# Fitting a minibinder to a MarR family regulator

This site mixes greasy and charged chemistry. Methionine, leucine and alanine side chains on the target's helices lie beside arginines, glutamines and aspartates, so a binder has to cover the hydrocarbon without stranding the polar groups.

The target is a MarR family transcriptional regulator from Actinomycetes: MTNVCQADVDSLQRLTRDLLAVAMTTVQQSTDVSMQQMRLLFAVHDAGSSSCGVLAQQLGVAASSVTRLADRLVASGLLDRTHSADNRSVVLLSLSGAGRAVIDAVVERRAAVFRNALRRMDSRTRRNLVDGLAELHIALGDDVRQTVG

The starting binder has three helices and 67 residues: SSSSYSSWNSLLFNSLYDLARKTARVLDGPSRRILDNFFYDGDPDVSVDDILDIFDAYWDELRRRRR

This is the structural model for those sequences.
């Protein structure tokens, strides 16, 4: 039984920082789309199609902000605008083929970063890491359930 | 297995945006401008390391205020 020290906690904080870095770097390397535009692209992807008003509510921003982001993405060919079949005054945003390709590129590049990093690890160390992550996942779940209360 | 699984990517980018917004309210001036240039404008001159250093400063400031 080993006591938990500050260095152990610092290692998890460093991992968190590394994971945030990977998320941001993979967007920057895959596309010229900004992080805010990526947020909108993924929101549209999850919805299939959606109005600016609904997206604004989901993203927690003003509808005018979504309109400005969408205007840029439509101009870049990453989003399409259509009218709702149910209500012609409602404009719907959906992904174009190019928009789906940007999303796919970001997702695949991030997976490749993780795959390449794991591949460079010694097999025994990689297995121990995966086992340790499974235990940590359970431990964080227990702590979160107790703390969130 | 098609539960109401929210896209991991949507959650990730929403969380990054929320962190950037909260950081900007605490660390004003130049740090706020750097965050806006990176997150909203996609400025290629702002590196990911610059953003991470700003987040580190935000976490340090929060720790200081709570103690």
């Amino acid at each position: 039984m080993t006591n938990v020290c500050q260095a152990d906690v610092d290692s998890l904080q460093r991992l968190t920082r590394d994971l945030l870095a990977v998320a941001m770097t993979t967007v920057q390397q895959s596309t010229d789309v900004s992080m805010q535009q990526m947020r909108l692209l993924f929101a549209v992807h999850d919805a299939g199609s959606s109005s600016c008003g609904v997206l604004a509510q989901q993203l927690g921003v003003a509808a005018s902000s979504v309109t400005r982001l969408a205007d840029r993405l439509v101009a870049s060919g990453l989003l399409d605008r259509t009218h709702s079949a149910d209500n012609r005054s409602v404009v719907l945003l959906s992904l174009s083929g190019a928009g789906r390709a940007v999303i796919d590129a970001v997702v695949e590049r991030r997976a490749a970063v993780f795959r390449n990093a794991l591949r460079r690890m010694d097999s025994r160390t990689r297995r121990n890491l995966v086992d340790g992550l499974a235990e940590l996942h359970i431990a964080l779940g227990d702590d979160v359930r107790q703390t969130v209360g | 297995s098609s539960s109401s699984y929210s896209s991991w990517n949507s959650l990730l980018f929403n969380s990054l945006y929320d962190l950037a917004r909260k950081t900007a309210r605490v660390l004003d001036g130049p740090s706020r401008r750097i965050l806006d240039n990176f997150f909203y404008d996609g400025d290629p001159d702002v590196s990911v390391d610059d953003i991470l250093d700003i987040f580190d400063a935000y976490w340090d400031e929060l720790r200081r205020r709570r103690r």

All structures and binding effects here are model predictions, and experiments might disagree. Each candidate is compared with the parent, meaning the best design so far, and every substitution is in the binder.

## 1. S6M, Y17N and P44R

Tyr17, in helix 1, rests against target Gln36, Arg39 and Val61, while loop residues Ser6 and Pro44 have no lasting contact. After these substitutions, the binder shows a predicted gain in affinity and becomes the parent.

Asn17 hydrogen-bonds to target Gln36 and still meets Arg39, and Met6 grazes Asp46. Arg44 lies against target Gln28, hydrogen-bonds to the Gln28 and Thr31 backbone, and forms a salt bridge with Asp32. The added polar pairing plausibly helps, though no substitution can take sole credit.

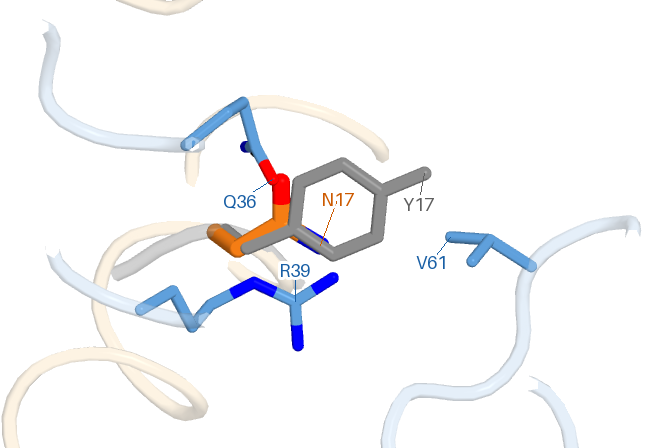
Y17N beside target Gln36, Arg39 and Val61, with the old side chain gray, the new one orange and target residues blue. Throughout, dashed lines are the polar contacts of just the one model drawn; the text follows the consensus of the predictions, so the two can differ.

## 2. I51V

Ile51, in helix 3, sits against target Met24. With valine there, predicted recognition continues essentially unaltered, and the parent stays.

The smaller side chain still reaches Met24, which may explain the tolerance. Binder Arg44 loses its salt bridge at no evident cost.

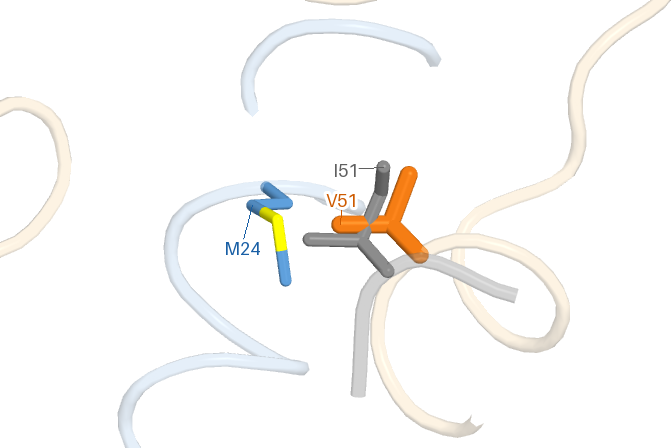
I51V beside target Met24.

## 3. L12D and N14D

In helix 1, Leu12 covers target Ala23 and Asn14 hydrogen-bonds to Arg39. The computed verdict on the pair is a large loss.

Asp12 and Asp14 form salt bridges with target Arg110 and Arg39, respectively. These probably fail to repay the cost of stripping water from the carboxylates and giving up leucine's packing.

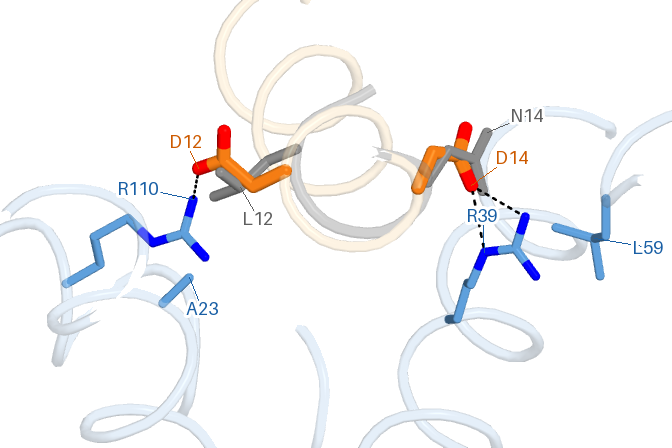
L12D and N14D with target Ala23, Arg39, Leu59 and Arg110.

## 4. Y5F, S10D and L52V

Tyr5 brushes target Asp46, Ser10 hydrogen-bonds to it, and Leu52 in helix 3 nestles against Arg17, Ala21 and Met24. Predicted binding suffers badly.

No reliable bound arrangement emerges. Asp10 might repel target Asp46, and valine might underfill the leucine's space, but these effects cannot be separated.

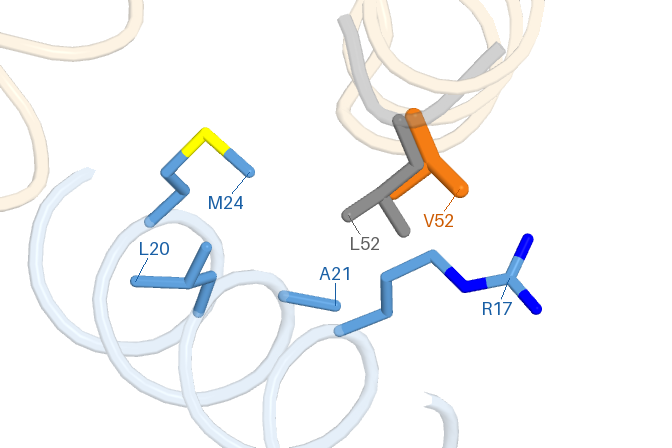
L52V with target Arg17, Leu20, Ala21 and Met24.

## 5. L12I and F39Y

Leu12 contacts target Ala23. Phe39, in helix 2, lies on target Met35 and makes backbone hydrogen bonds with Met35 and Gln36. For predicted binding, the pair is detrimental.

Tyr39 keeps those interactions, while Ile12 only skims target Ala23 and Arg110. Looser packing or a poorly accommodated hydroxyl could be responsible.

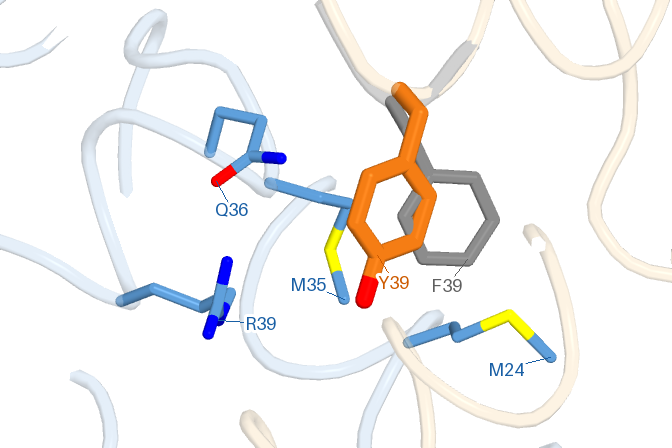
F39Y with target Met24, Met35, Gln36 and Arg39.

## 6. Y5N and L12I

Tyr5 lightly touches target Asp46, and Leu12 rests on Ala23. After both substitutions, predicted affinity is about level with the parent, which is kept.

Asn5 has no steady partner, and Ile12 again skims target Ala23 and Arg110. Isoleucine looks tolerable, making F39Y the likelier problem in candidate 5.

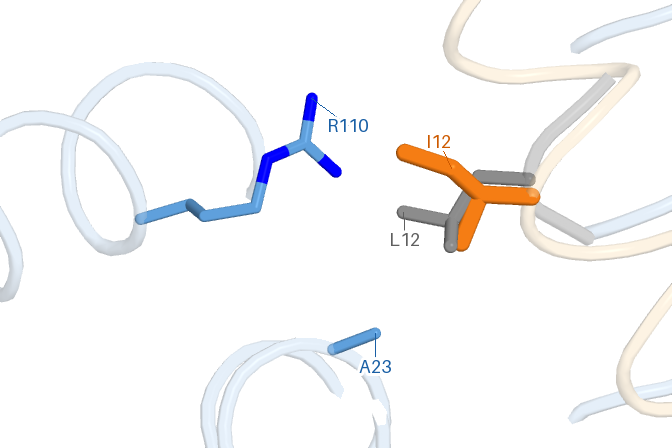
L12I beside target Ala23 and Arg110.

## 7. R21D

Arg21, in helix 1, has no persistent target contact. With its charge reversed, recognition is expected to stay much the same, so the parent stands.

Asp21 just reaches target Gln36 and Arg39, and binder Leu16 and Asn17 pick up contacts with Met35. Position 21 is probably too peripheral to matter much.

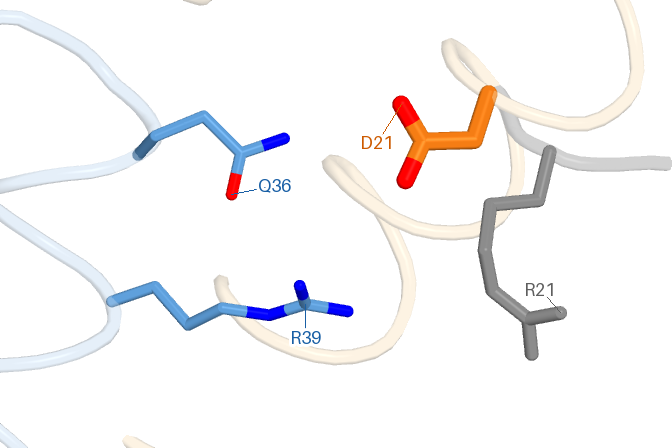
R21D near target Gln36 and Arg39.

## 8. F13Q

Phe13, in helix 1, sits among target Val27, Met35, Met38 and Phe42. The computed verdict on glutamine is neutral, and it is not adopted.

Gln13 lies against target Met38, Arg39 and Phe42 and hydrogen-bonds to Arg110. Binder Asn9, Ser10 and Leu12 gain contacts, while Asn14 and Val46 lose hydrogen bonds. These trades may offset the missing ring.

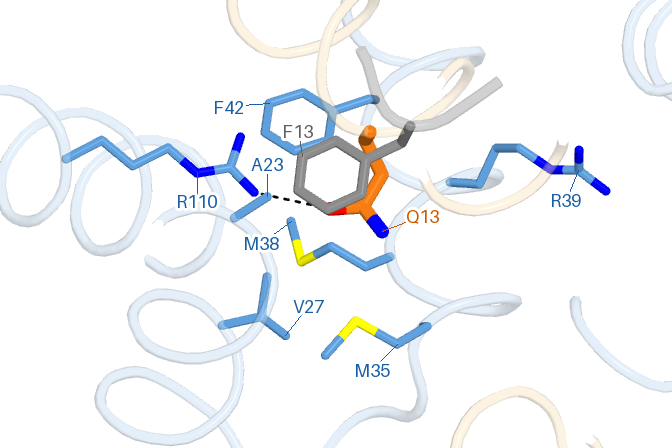
F13Q with target Ala23, Val27, Met35, Met38, Arg39, Phe42 and Arg110.

## 9. N14F, F38T and D53Q

Asn14 hydrogen-bonds to target Arg39, Phe38 in helix 2 covers Met24 and Met35, and Asp53 in helix 3 pairs with Arg17. Modelled binding suffers severely.

The complex has no dependable pose. A hydrogen-bonding amide, an aromatic ring and a charge all go at once, so the cause stays open.

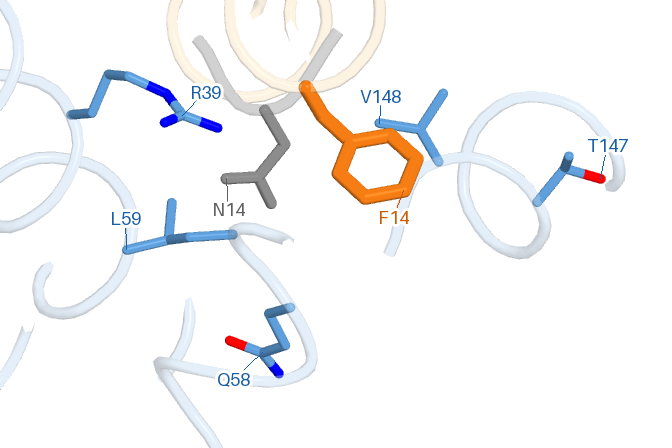
N14F with target Arg39, Gln58, Leu59, Thr147 and Val148.

## 10. F39T

Phe39 lies over target Met35, with its backbone bonded to Met35 and Gln36. For predicted binding, threonine is strongly detrimental.

Thr39 keeps only a backbone hydrogen bond to target Gln36, and the binder shifts, rearranging contacts at its Phe13, Tyr40 and Val48. The ring probably holds this stretch of backbone in register, which a short, branched side chain cannot do.

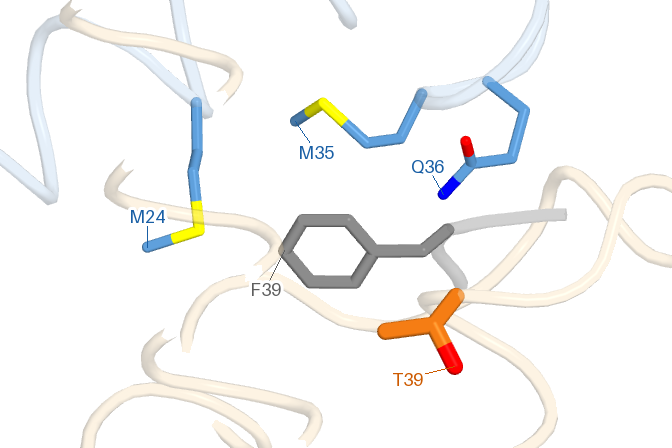
F39T with target Met24, Met35 and Gln36.

## 11. M6Q

Met6, in the N-terminal loop, grazes target Asp46. After this substitution, the binder shows a predicted gain in affinity and becomes the parent.

Gln6 makes the same faint contact, so the contacts do not explain the gain. A polar amide may simply suit this edge better.

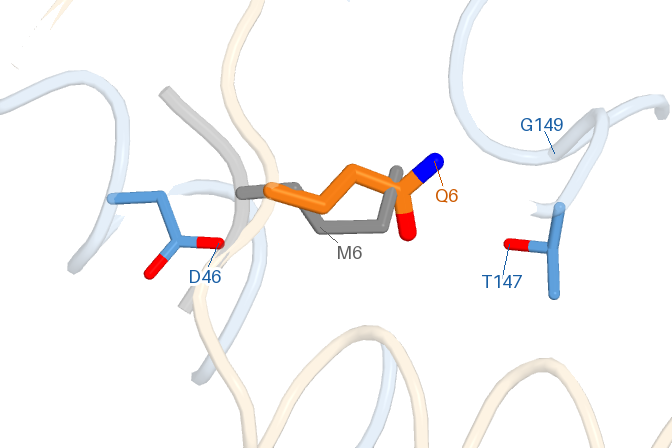
M6Q with target Asp46, Thr147 and Gly149.

## 12. F55M and D56Y

In helix 3, Phe55 touches target Met24, and Asp56 forms a salt bridge with Arg17. With both replaced, predicted recognition deteriorates sharply.

Met55 has no stable target contact. Tyr56 lies against target Arg17 and Leu20 but cannot pair charges, and binder Ser10 and Val46 lose hydrogen bonds. Either substitution could be costly.

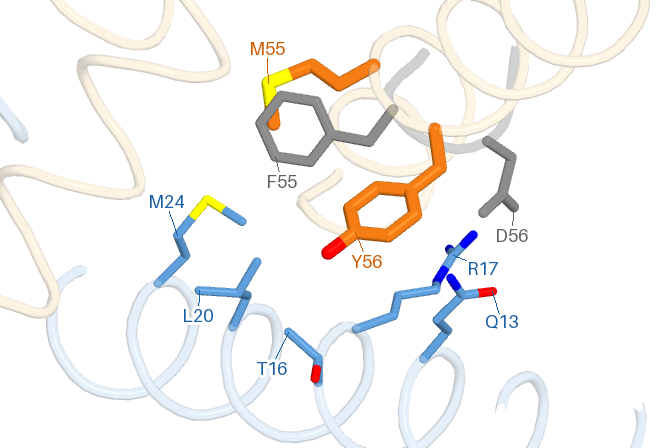
F55M and D56Y with target Gln13, Thr16, Arg17, Leu20 and Met24.

## 13. S10Q and D56Y

Ser10 hydrogen-bonds to target Asp46 and the Phe42 backbone, while Asp56 pairs with Arg17. The computed verdict is a large loss.

Gln10 reaches target Ala43 instead, Tyr56 bonds to the Arg17 backbone, and binder Asn17 loses its bond to Gln36. The missing salt bridge is a suspect shared with candidate 12, although the longer Gln10 may also fit poorly.

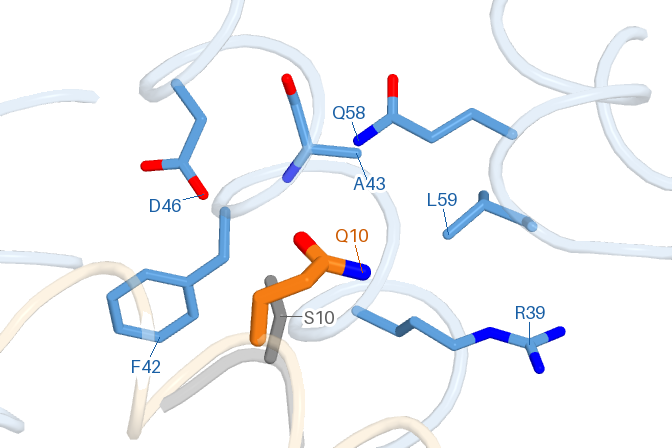
S10Q with target Arg39, Phe42, Ala43, Asp46, Gln58 and Leu59.

## 14. F38L and V48P

Phe38 spans target Met24 and Met35, and Val48, early in helix 3, contacts Ala21, Met24 and Thr25. Predicted binding suffers heavily.

No trustworthy pose results. Leucine may cover the methionines less well, and proline may disturb the local backbone or packing.

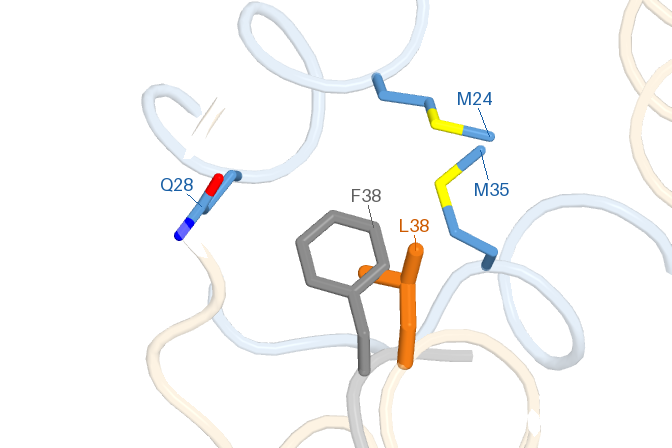
F38L with target Met24, Gln28 and Met35.

## 15. N9D, S47P and I51V

Asn9, in helix 1, touches target Phe42 and hydrogen-bonds to Arg110. Loop residue Ser47 has no regular partner, and Ile51 meets target Met24. For modelled binding, the combination is detrimental.

Asp9 keeps the Phe42 contact and forms a salt bridge with Arg110, but binder Ser10 and Asn17 lose hydrogen bonds to target Phe42 and Gln36. Pro47 stays clear of the target, and Val51 still meets Met24. Since I51V alone was neutral, suspicion falls on the other two.

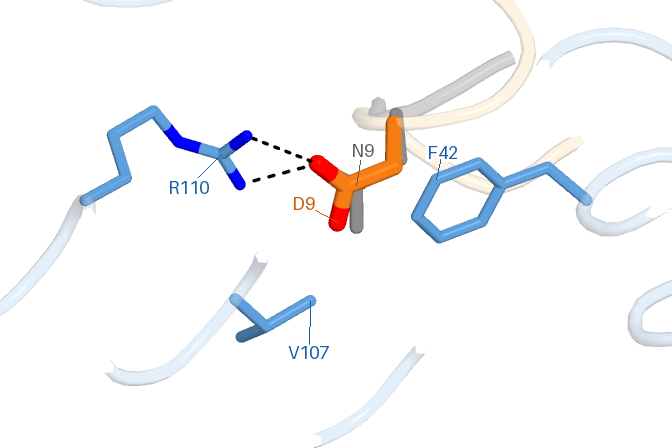
N9D with target Phe42, Val107 and Arg110.

## 16. L11V and F55M

Leu11, in helix 1, makes no steady target contact, while Phe55 rests on target Met24. After these substitutions, predicted affinity falls far below the parent's.

Neither new residue holds a target contact. F55M has now appeared in two large losses, suggesting that the ring matters, though valine could also destabilize helix 1.

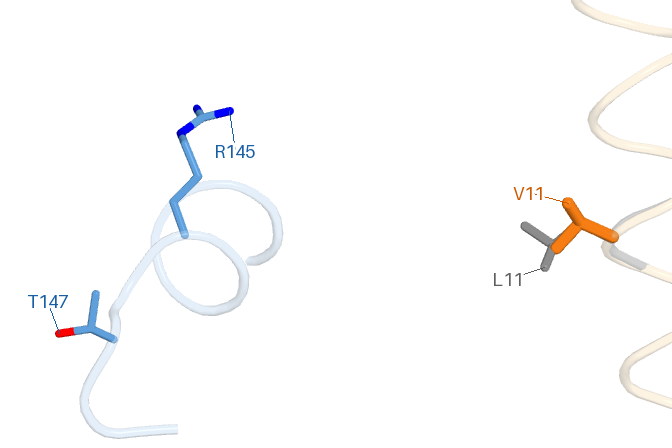
L11V with target Arg145 and Thr147.

## 17. F13R, V48E and F55Y

Phe13 contacts target Val27, Met35, Met38 and Phe42. Val48 and Phe55 both touch Met24, with Val48 also meeting Ala21 and Thr25. With all three replaced, predicted recognition deteriorates greatly.

No convincing pose is found. Position 13 accepted neutral glutamine, but placing full charges at 13 and 48, against largely nonpolar surfaces, is probably much more expensive.

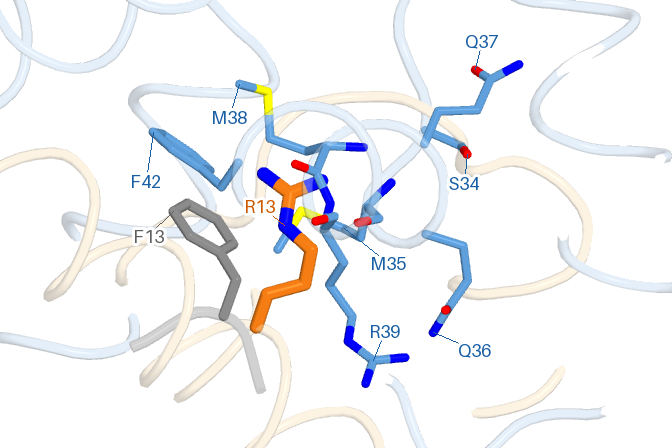
F13R laid onto the parent's pose, with target Ser34, Met35, Gln36, Gln37, Met38, Arg39 and Phe42.

## 18. W8P and T23A

In helix 1, Trp8 brushes target Arg110, and Thr23 has no lasting target contact. The computed verdict is a gain, and both substitutions are kept.

Neither new residue engages the target, so any explanation is indirect. Proline can suit the start of a helix, and alanine favors helices more than threonine does.

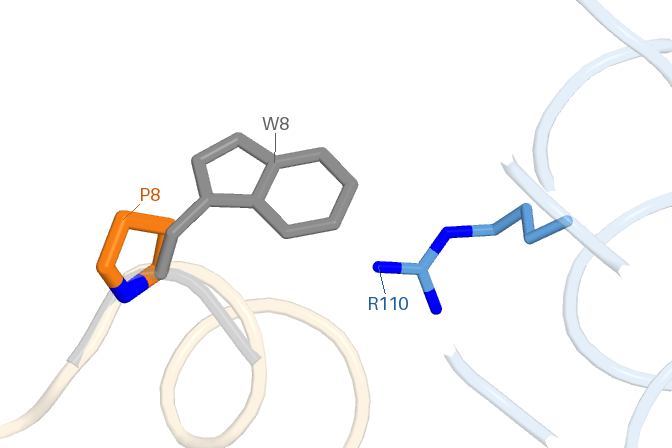
W8P near target Arg110.

## What this target asks of a binder

Candidate 18 is the best overall. It carries S6Q, W8P, Y17N, T23A and P44R, has a confidently modelled interface, and is predicted to bind far better than the starting design.

Its sequence is: SSSSYQSPNSLLFNSLNDLARKAARVLDGPSRRILDNFFYDGDRDVSVDDILDIFDAYWDELRRRRR

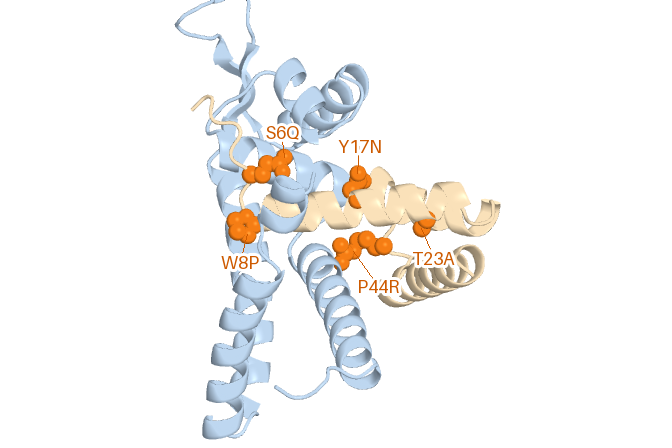
The final complex, with the target pale blue, the binder pale orange and side chains that differ from the start as orange spheres.

The predictions favor hydrophobic cover over target Met24 and Met35, supplied by binder Leu16, Phe38, Phe39, Val48, Ile51, Leu52 and Phe55. Phe39, which also makes backbone hydrogen bonds, has the clearest evidence for keeping its ring. There is some latitude: position 51 accepts valine, 12 apparently accepts isoleucine, and 13 takes phenylalanine or glutamine.

Around that core, the favored design pairs polar groups. Binder Asp53 and Asp56 meet target Arg17, and Arg44 meets Asp32 and nearby backbone. The small, neutral Asn9, Ser10, Asn14 and Asn17 bond to target Arg110, Asp46, Arg39 and Gln36, respectively.

The predictions argue against charging hydrophobic positions, removing the rings at 38, 39 or 55, and trading Asp56 for tyrosine, though most of that evidence comes from combined substitutions. They also caution against adding aspartates just because target arginines are close: the new salt bridges to Arg39 and Arg110 came with weaker predicted binding.